# Shaping a nanobody against a glutaredoxin

A tryptophan sits in a loop just ahead of the paired cysteines of the target, a putative glutaredoxin from Deinococci, offering a broad aromatic surface to a nanobody binder.

Target sequence: MLTIFSTSWCGDCKALKQALTHLNLPFQEIDIDQQPQAEQRVLTLNGGRRSVPTLVYGDKATSLSQFSIVKLKRWLGEVGLQARV

Starting nanobody: QVQLQESGGGLVQAGGSLRLSCAGSGRTSSIYGSAWFRQAPGKEREFVSSIIFRDGRIVYRDSVKGRFTIARDNAANAVYLQMNSLKPEDTAVYYCAAGLGSGYDQYWGQGTQVTVSS

Backbone model:
């Protein structure tokens, strides 16, 4: 299951959600403004930086701040969610 | 490239009102949305409210719903937080923050103190 750590006031977060929807990839979203433990996870994953969006699949994670569809598709290929990259 | 400056804090009696302002400078046209956070002494910083500039969507922390109103003045490059029916537990340093449409982490102001006396 894909999980997006996000805030509501984050443009890259909106762009990521729109892209995953167009790719027909279901996801869960966690708003780090509302959940301190989720914010702590984002800080740990990103070297102390509150970097959003952060996308997680299983034990793999990436920050997609400065979002692009190329970055997303590359990472999806690396974690095995896209048949061709 | 974005600087934020809060103002409007002060001392107010419980039940009173204050209006905080967050003035933006620099590349403010790239801001996607803005938020208010607060931090009381000895506590973690917590979310208060946010607004998305393009569509006006607003979020509030449950404990401030109905008492606080966030608003944007695009012409003034400013975001406001109208705080009514203030309680002593609203005492904190209030920070405004901004997120861009794309790129980098979040920008933060220096904070303004709000003190609510009983």

All structures here are models, and the effects on binding are estimates that no experiment has checked. Numbering is sequential along each chain, not antibody-style.

Each variant makes a swap in the incumbent, the best design so far. A swap is carried forward only when its variant becomes the incumbent.

## Ile52 to Thr

Q: What does a smaller, polar residue do here in CDR2?

A: Predicted affinity rises sharply, and this variant becomes the incumbent. Ile52 rests against the target's Ser8, while threonine only grazes Ser8 and Trp9. The binder's Gln106 gains a hydrogen bond to the target's Arg50 backbone. A polar side chain may suit a serine neighbor, though these contacts hardly explain so large a gain.

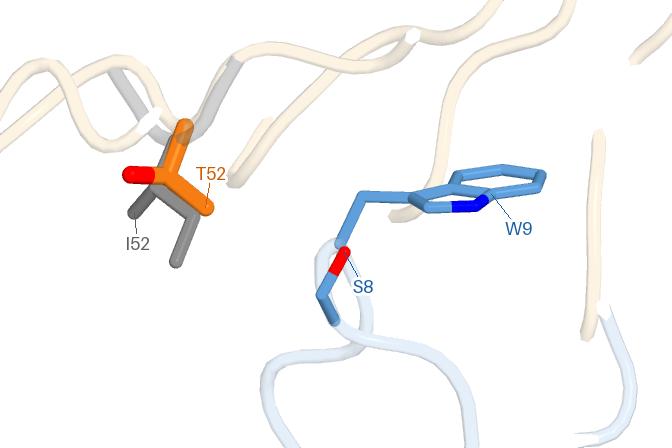
Ile52 to Thr near Ser8 and Trp9, with the old side chain gray, the new one orange and target residues blue. In every panel, a dashed line is a polar contact in that particular model; some don't hold up in repeat predictions, and the text doesn't count them.

## Leu100 to Tyr

Q: How does an aromatic ring fare at this CDR3 position?

A: It is predicted to weaken binding. Leucine's backbone hydrogen bond with the target's Gly11 fades to a light touch. The binder's Gly101 gains a backbone bond with the target's Asp12, but contacts with target Ser51 and the Arg50 backbone are lost, suggesting a shifted loop.

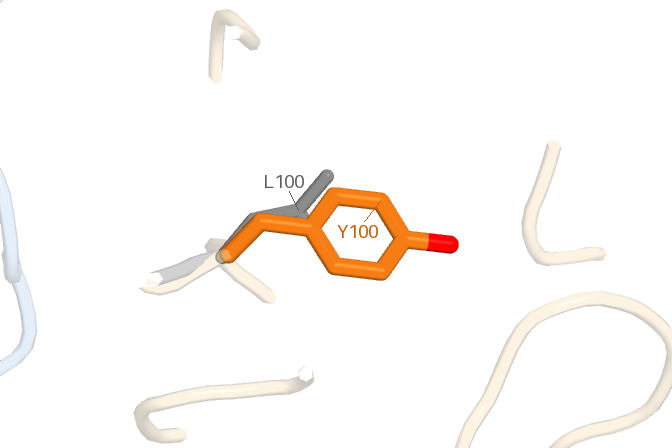
Leu100 to Tyr, with no target residue close enough to draw.

## Gly103 to Arg

Q: What happens when this CDR3 glycine gains a long, charged side chain?

A: Predicted affinity falls steeply. Gly103 hydrogen-bonds through its backbone to the target's Asp12, whereas the variant cannot be placed reliably. Arginine may be too bulky, or repelled by the target's Arg49 and Arg50.

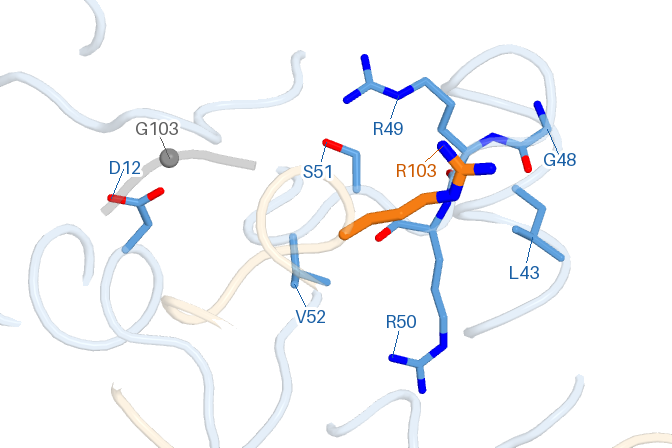
Gly103 to Arg, overlaid on the earlier pose, near target residues including Asp12, Arg49 and Arg50.

## Asp105 to Thr

Q: What follows from removing this CDR3 charge?

A: The swap is predicted to be deleterious. Aspartate forms a salt bridge with the target's Arg49, hydrogen-bonds to Ser51 and lies against Arg50; threonine keeps no stable contact. The salt bridge from binder Arg45 to target Glu39 also disappears. An acid probably suits this basic patch.

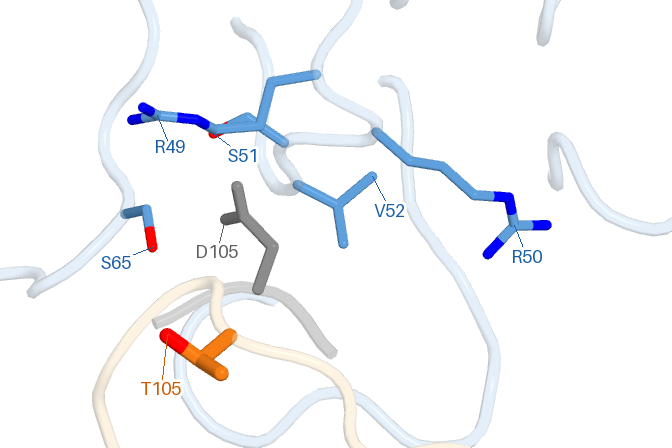
Asp105 to Thr beside the target's Arg49, Arg50 and Ser51.

## Ala97 to Asp

Q: How does an acid fare at the base of CDR3?

A: It is predicted to weaken binding greatly. Ala97 sits against the target's Trp9, and aspartate leaves no dependable model of the complex. Burying a charge against the ring is probably costly.

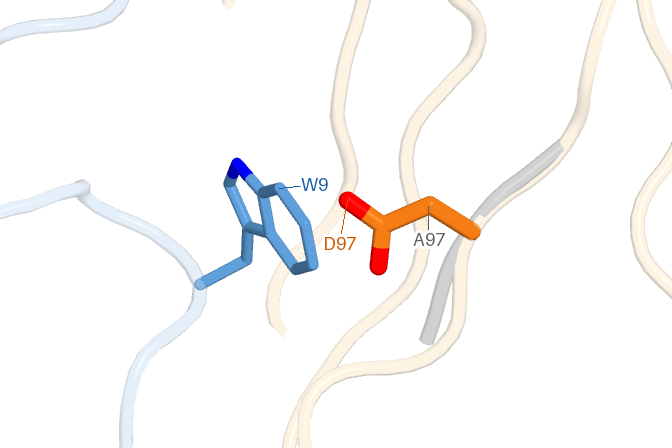
Ala97 to Asp, overlaid on the earlier pose, beside Trp9.

## Gly33 to Ala

Q: What does an added methyl group do in CDR1?

A: Predicted affinity drops sharply. Alanine presses on the target's Trp9, which glycine only brushes, but the binder's Asp105 loses its hold on target Arg49 and Ser51. Even a methyl may push the partners out of alignment.

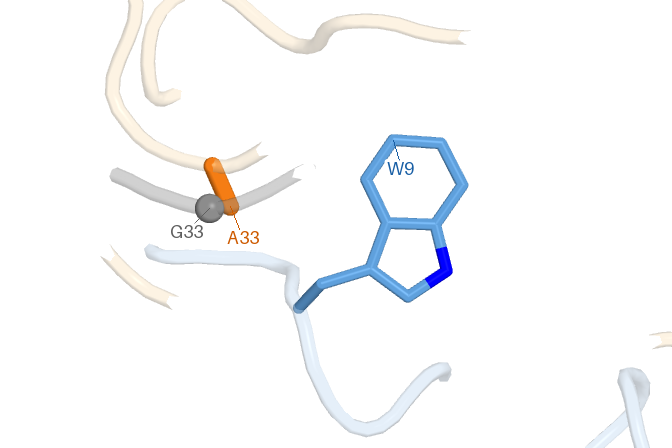
Gly33 to Ala beside Trp9.

## Ser50 to Ala

Q: Does this CDR2 hydroxyl matter?

A: Removing it is predicted to be neutral, so the incumbent stays. Alanine gives up the hydrogen bond to the target's Ser8 but still rests on Trp9. That bond seems to add little.

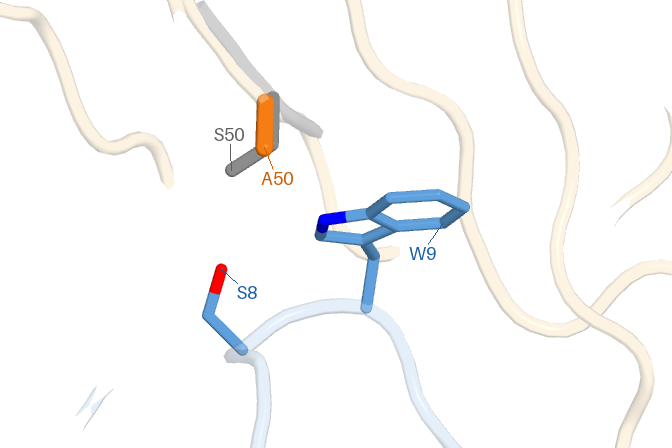
Ser50 to Ala beside Ser8 and Trp9.

## Gly33 to Tyr

Q: How does a ring fare at this CDR1 position?

A: It is predicted to be strongly deleterious. Glycine's light contact with the target's Trp9 gives way to an uncertain binding arrangement. Together with the alanine variant, this suggests there is no room for a side chain.

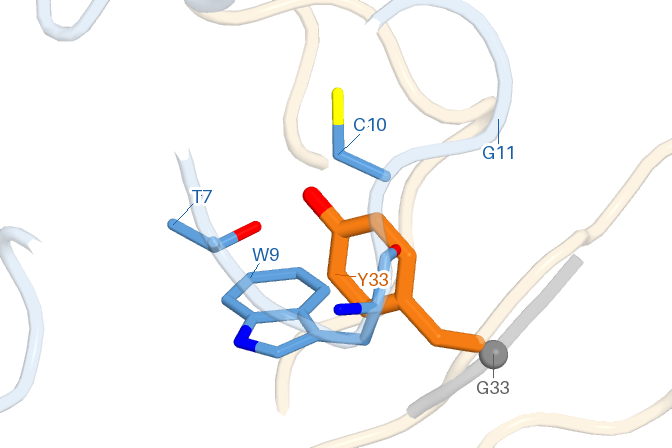
Gly33 to Tyr, overlaid on the earlier pose, near Thr7, Trp9, Cys10 and Gly11.

## Ala97 to Lys

Q: What about a positive charge at the base of CDR3?

A: Predicted affinity again falls steeply. Alanine fits against the target's Trp9, but lysine yields no trustworthy placement. With either charge faring badly, the position appears to need something small and nonpolar.

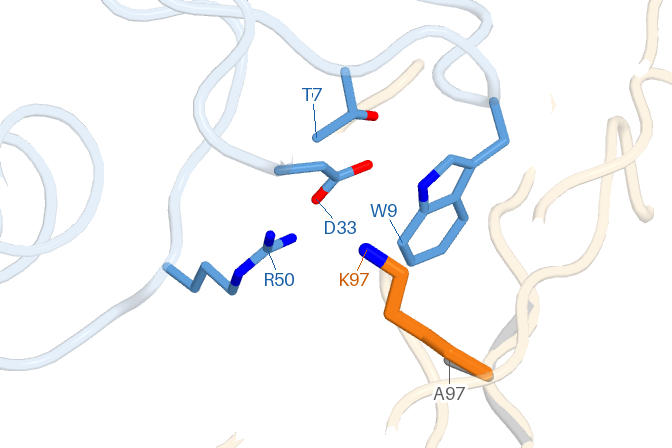
Ala97 to Lys, overlaid on the earlier pose, near Thr7, Trp9, Asp33 and Arg50.

## Gly101 to Lys

Q: What does lysine do in the middle of CDR3?

A: It is predicted to strengthen binding, and the variant becomes the incumbent, retaining Thr52. Both glycine and lysine merely skim the target's Gly11 and Asp12, and the binder's Gln106 loses a hydrogen bond to target Arg50. The contacts do not explain the gain.

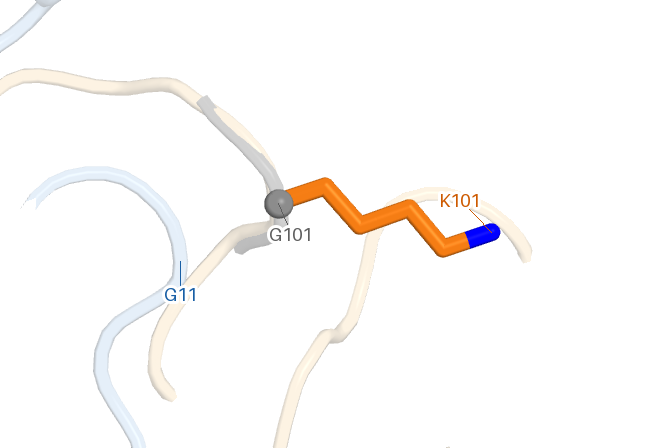
Gly101 to Lys near Gly11.

## Gln106 to Glu

Q: How does an acid in CDR3 fare beside the target's Arg50?

A: Predicted affinity falls. Both residues lie against the target's Trp9 and Arg50, but glutamate trades a hydrogen bond to the Arg50 backbone for a salt bridge. Unlike glutamine's amide, its carboxylate cannot donate a hydrogen bond, which may matter. The binder's Thr52 also loses the bond it makes to the target's Ser8 backbone in the incumbent.

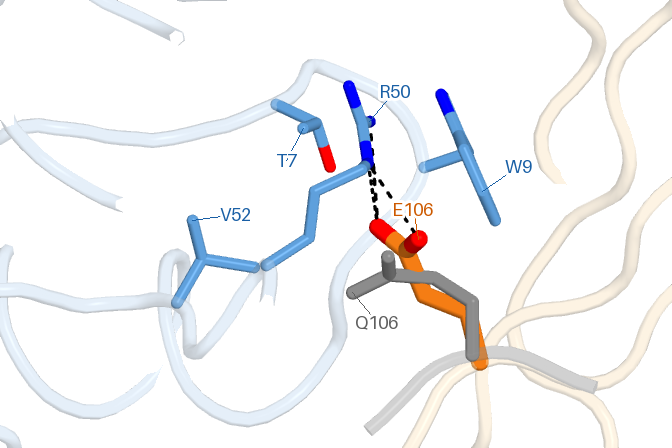
Gln106 to Glu among Thr7, Trp9, Arg50 and Val52.

## Lys101 to Arg

Q: Are the basic residues interchangeable at this CDR3 position?

A: Arginine is predicted to weaken binding. Like lysine, it only skims the target's Gly11 and Asp12, so the contacts offer no reason. Positive charge alone seems insufficient.

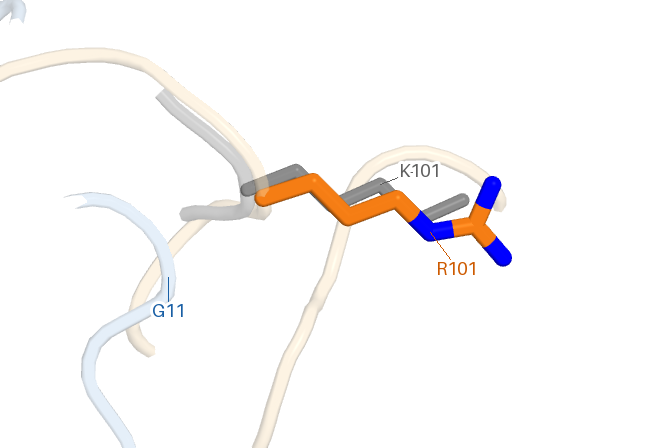
Lys101 to Arg near Gly11.

## Gly99 to Ile

Q: What does hydrophobic bulk do here in CDR3?

A: The swap is predicted to be highly deleterious. Glycine grazes the target's Trp9, while isoleucine packs against Trp9 and Cys10. However, the binder's Leu100 and Ser102 lose their hydrogen bonds to target Gly11 and Asp12, as though the bulk props the loop away.

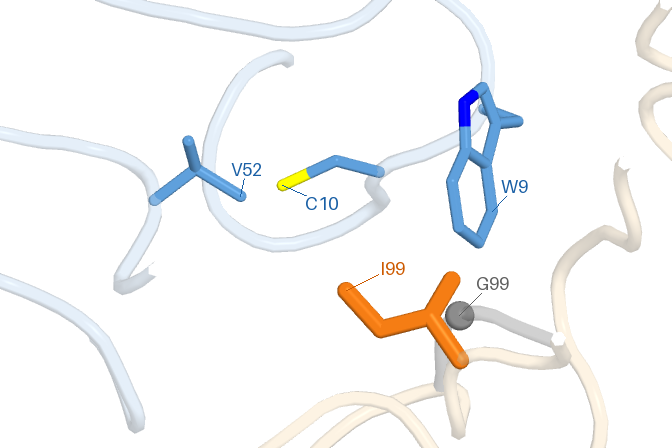
Gly99 to Ile beside Trp9, Cys10 and Val52.

## Ala98 to Val

Q: How does a branched side chain fare at the preceding position?

A: Predicted affinity declines. Neither residue does more than brush the target's Trp9, and the binder's Gln106 shifts its hydrogen bond from the backbone of target Arg50 to the side chain. The cause is unclear.

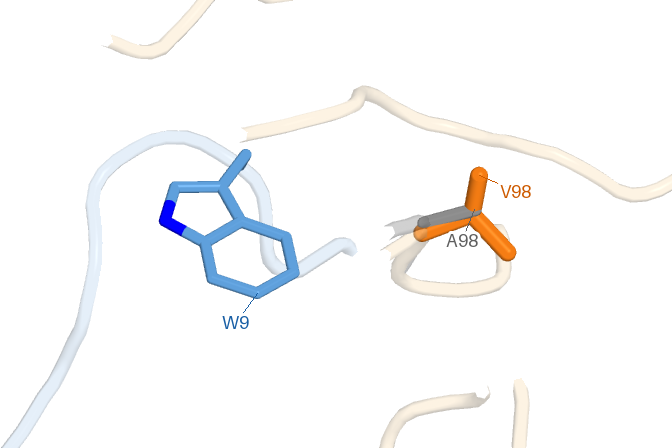
Ala98 to Val near Trp9.

## Ser102 to Arg

Q: What happens when CDR3 offers the target's Asp12 an opposite charge?

A: This is predicted to weaken binding greatly. A salt bridge replaces serine's hydrogen bond to Asp12, but the binder's Tyr104 settles against target Ser51 and Ser65, and Gln106 loses its bond to the target's Arg50 backbone. The longer side chain probably rearranges the loop.

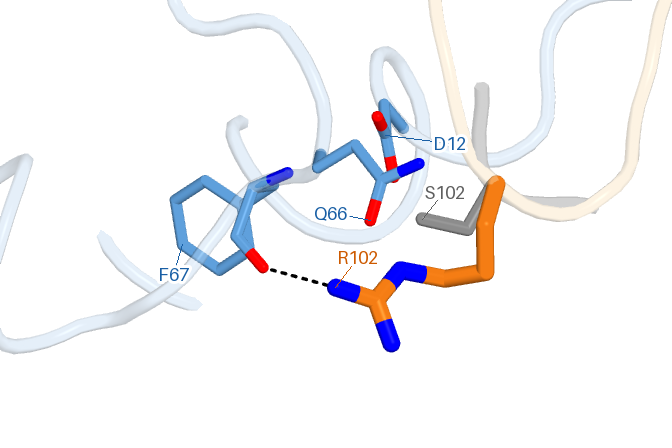
Ser102 to Arg near Asp12, Gln66 and Phe67.

## Tyr104 to Thr

Q: What follows from shrinking this CDR3 aromatic?

A: Predicted affinity falls. Tyrosine packs against and hydrogen-bonds to the target's Gln66, while its backbone bonds to Ser65. Threonine lies against Ser51 and Val52 instead, and the binder's Ser102 switches from target Asp12 to Gln66. The ring may keep the loop aligned.

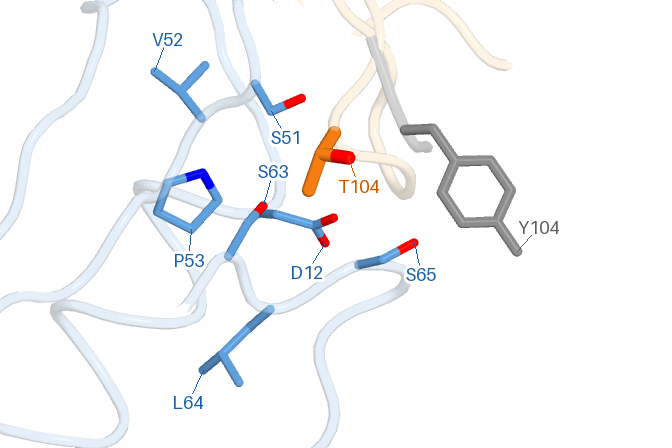
Tyr104 to Thr near target residues including Ser51, Val52 and Ser65.

## The final design

The best design carries Ile52 to Thr and Gly101 to Lys. Its interface is modeled with confidence, and its predicted affinity is far above that of the start.

Final sequence: QVQLQESGGGLVQAGGSLRLSCAGSGRTSSIYGSAWFRQAPGKEREFVSSITFRDGRIVYRDSVKGRFTIARDNAANAVYLQMNSLKPEDTAVYYCAAGLKSGYDQYWGQGTQVTVSS

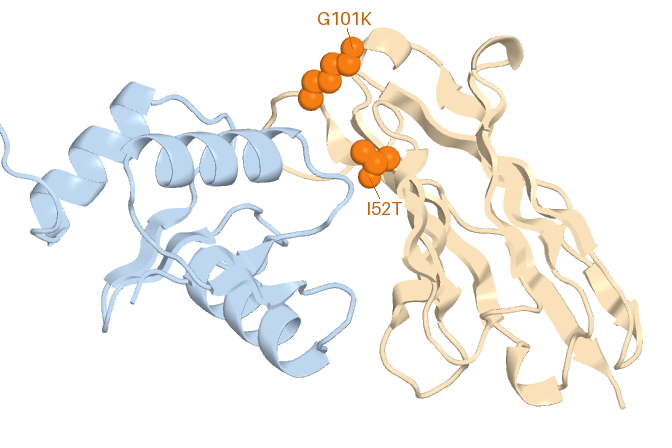
The final complex, target pale blue and binder pale orange, with the changed side chains as orange spheres.

## What this target wants

The predictions favor a close fit around the target's Trp9, supplied by the binder's Tyr32, Ala35, Phe37, Ser50, Ala97 and Gln106. They favor glycine at binder positions 33 and 99 and alanine at 97 and 98, while 50 accepts serine or alanine.

In CDR3, they favor Leu100 bonding through its backbone to target Gly11, with compact Ser102 and Gly103 at target Asp12, aromatic Tyr104 at target Gln66 and neutral Gln106 at target Arg50. Aspartate is preferred to threonine at 105, although its salt bridge is absent from the final model. Around the edges, the binder does best with small, polar Thr52 near target Ser8 and with lysine at 101.

The predictions disfavor extra bulk or charge against Trp9, and new salt bridges that come at the expense of backbone hydrogen bonds.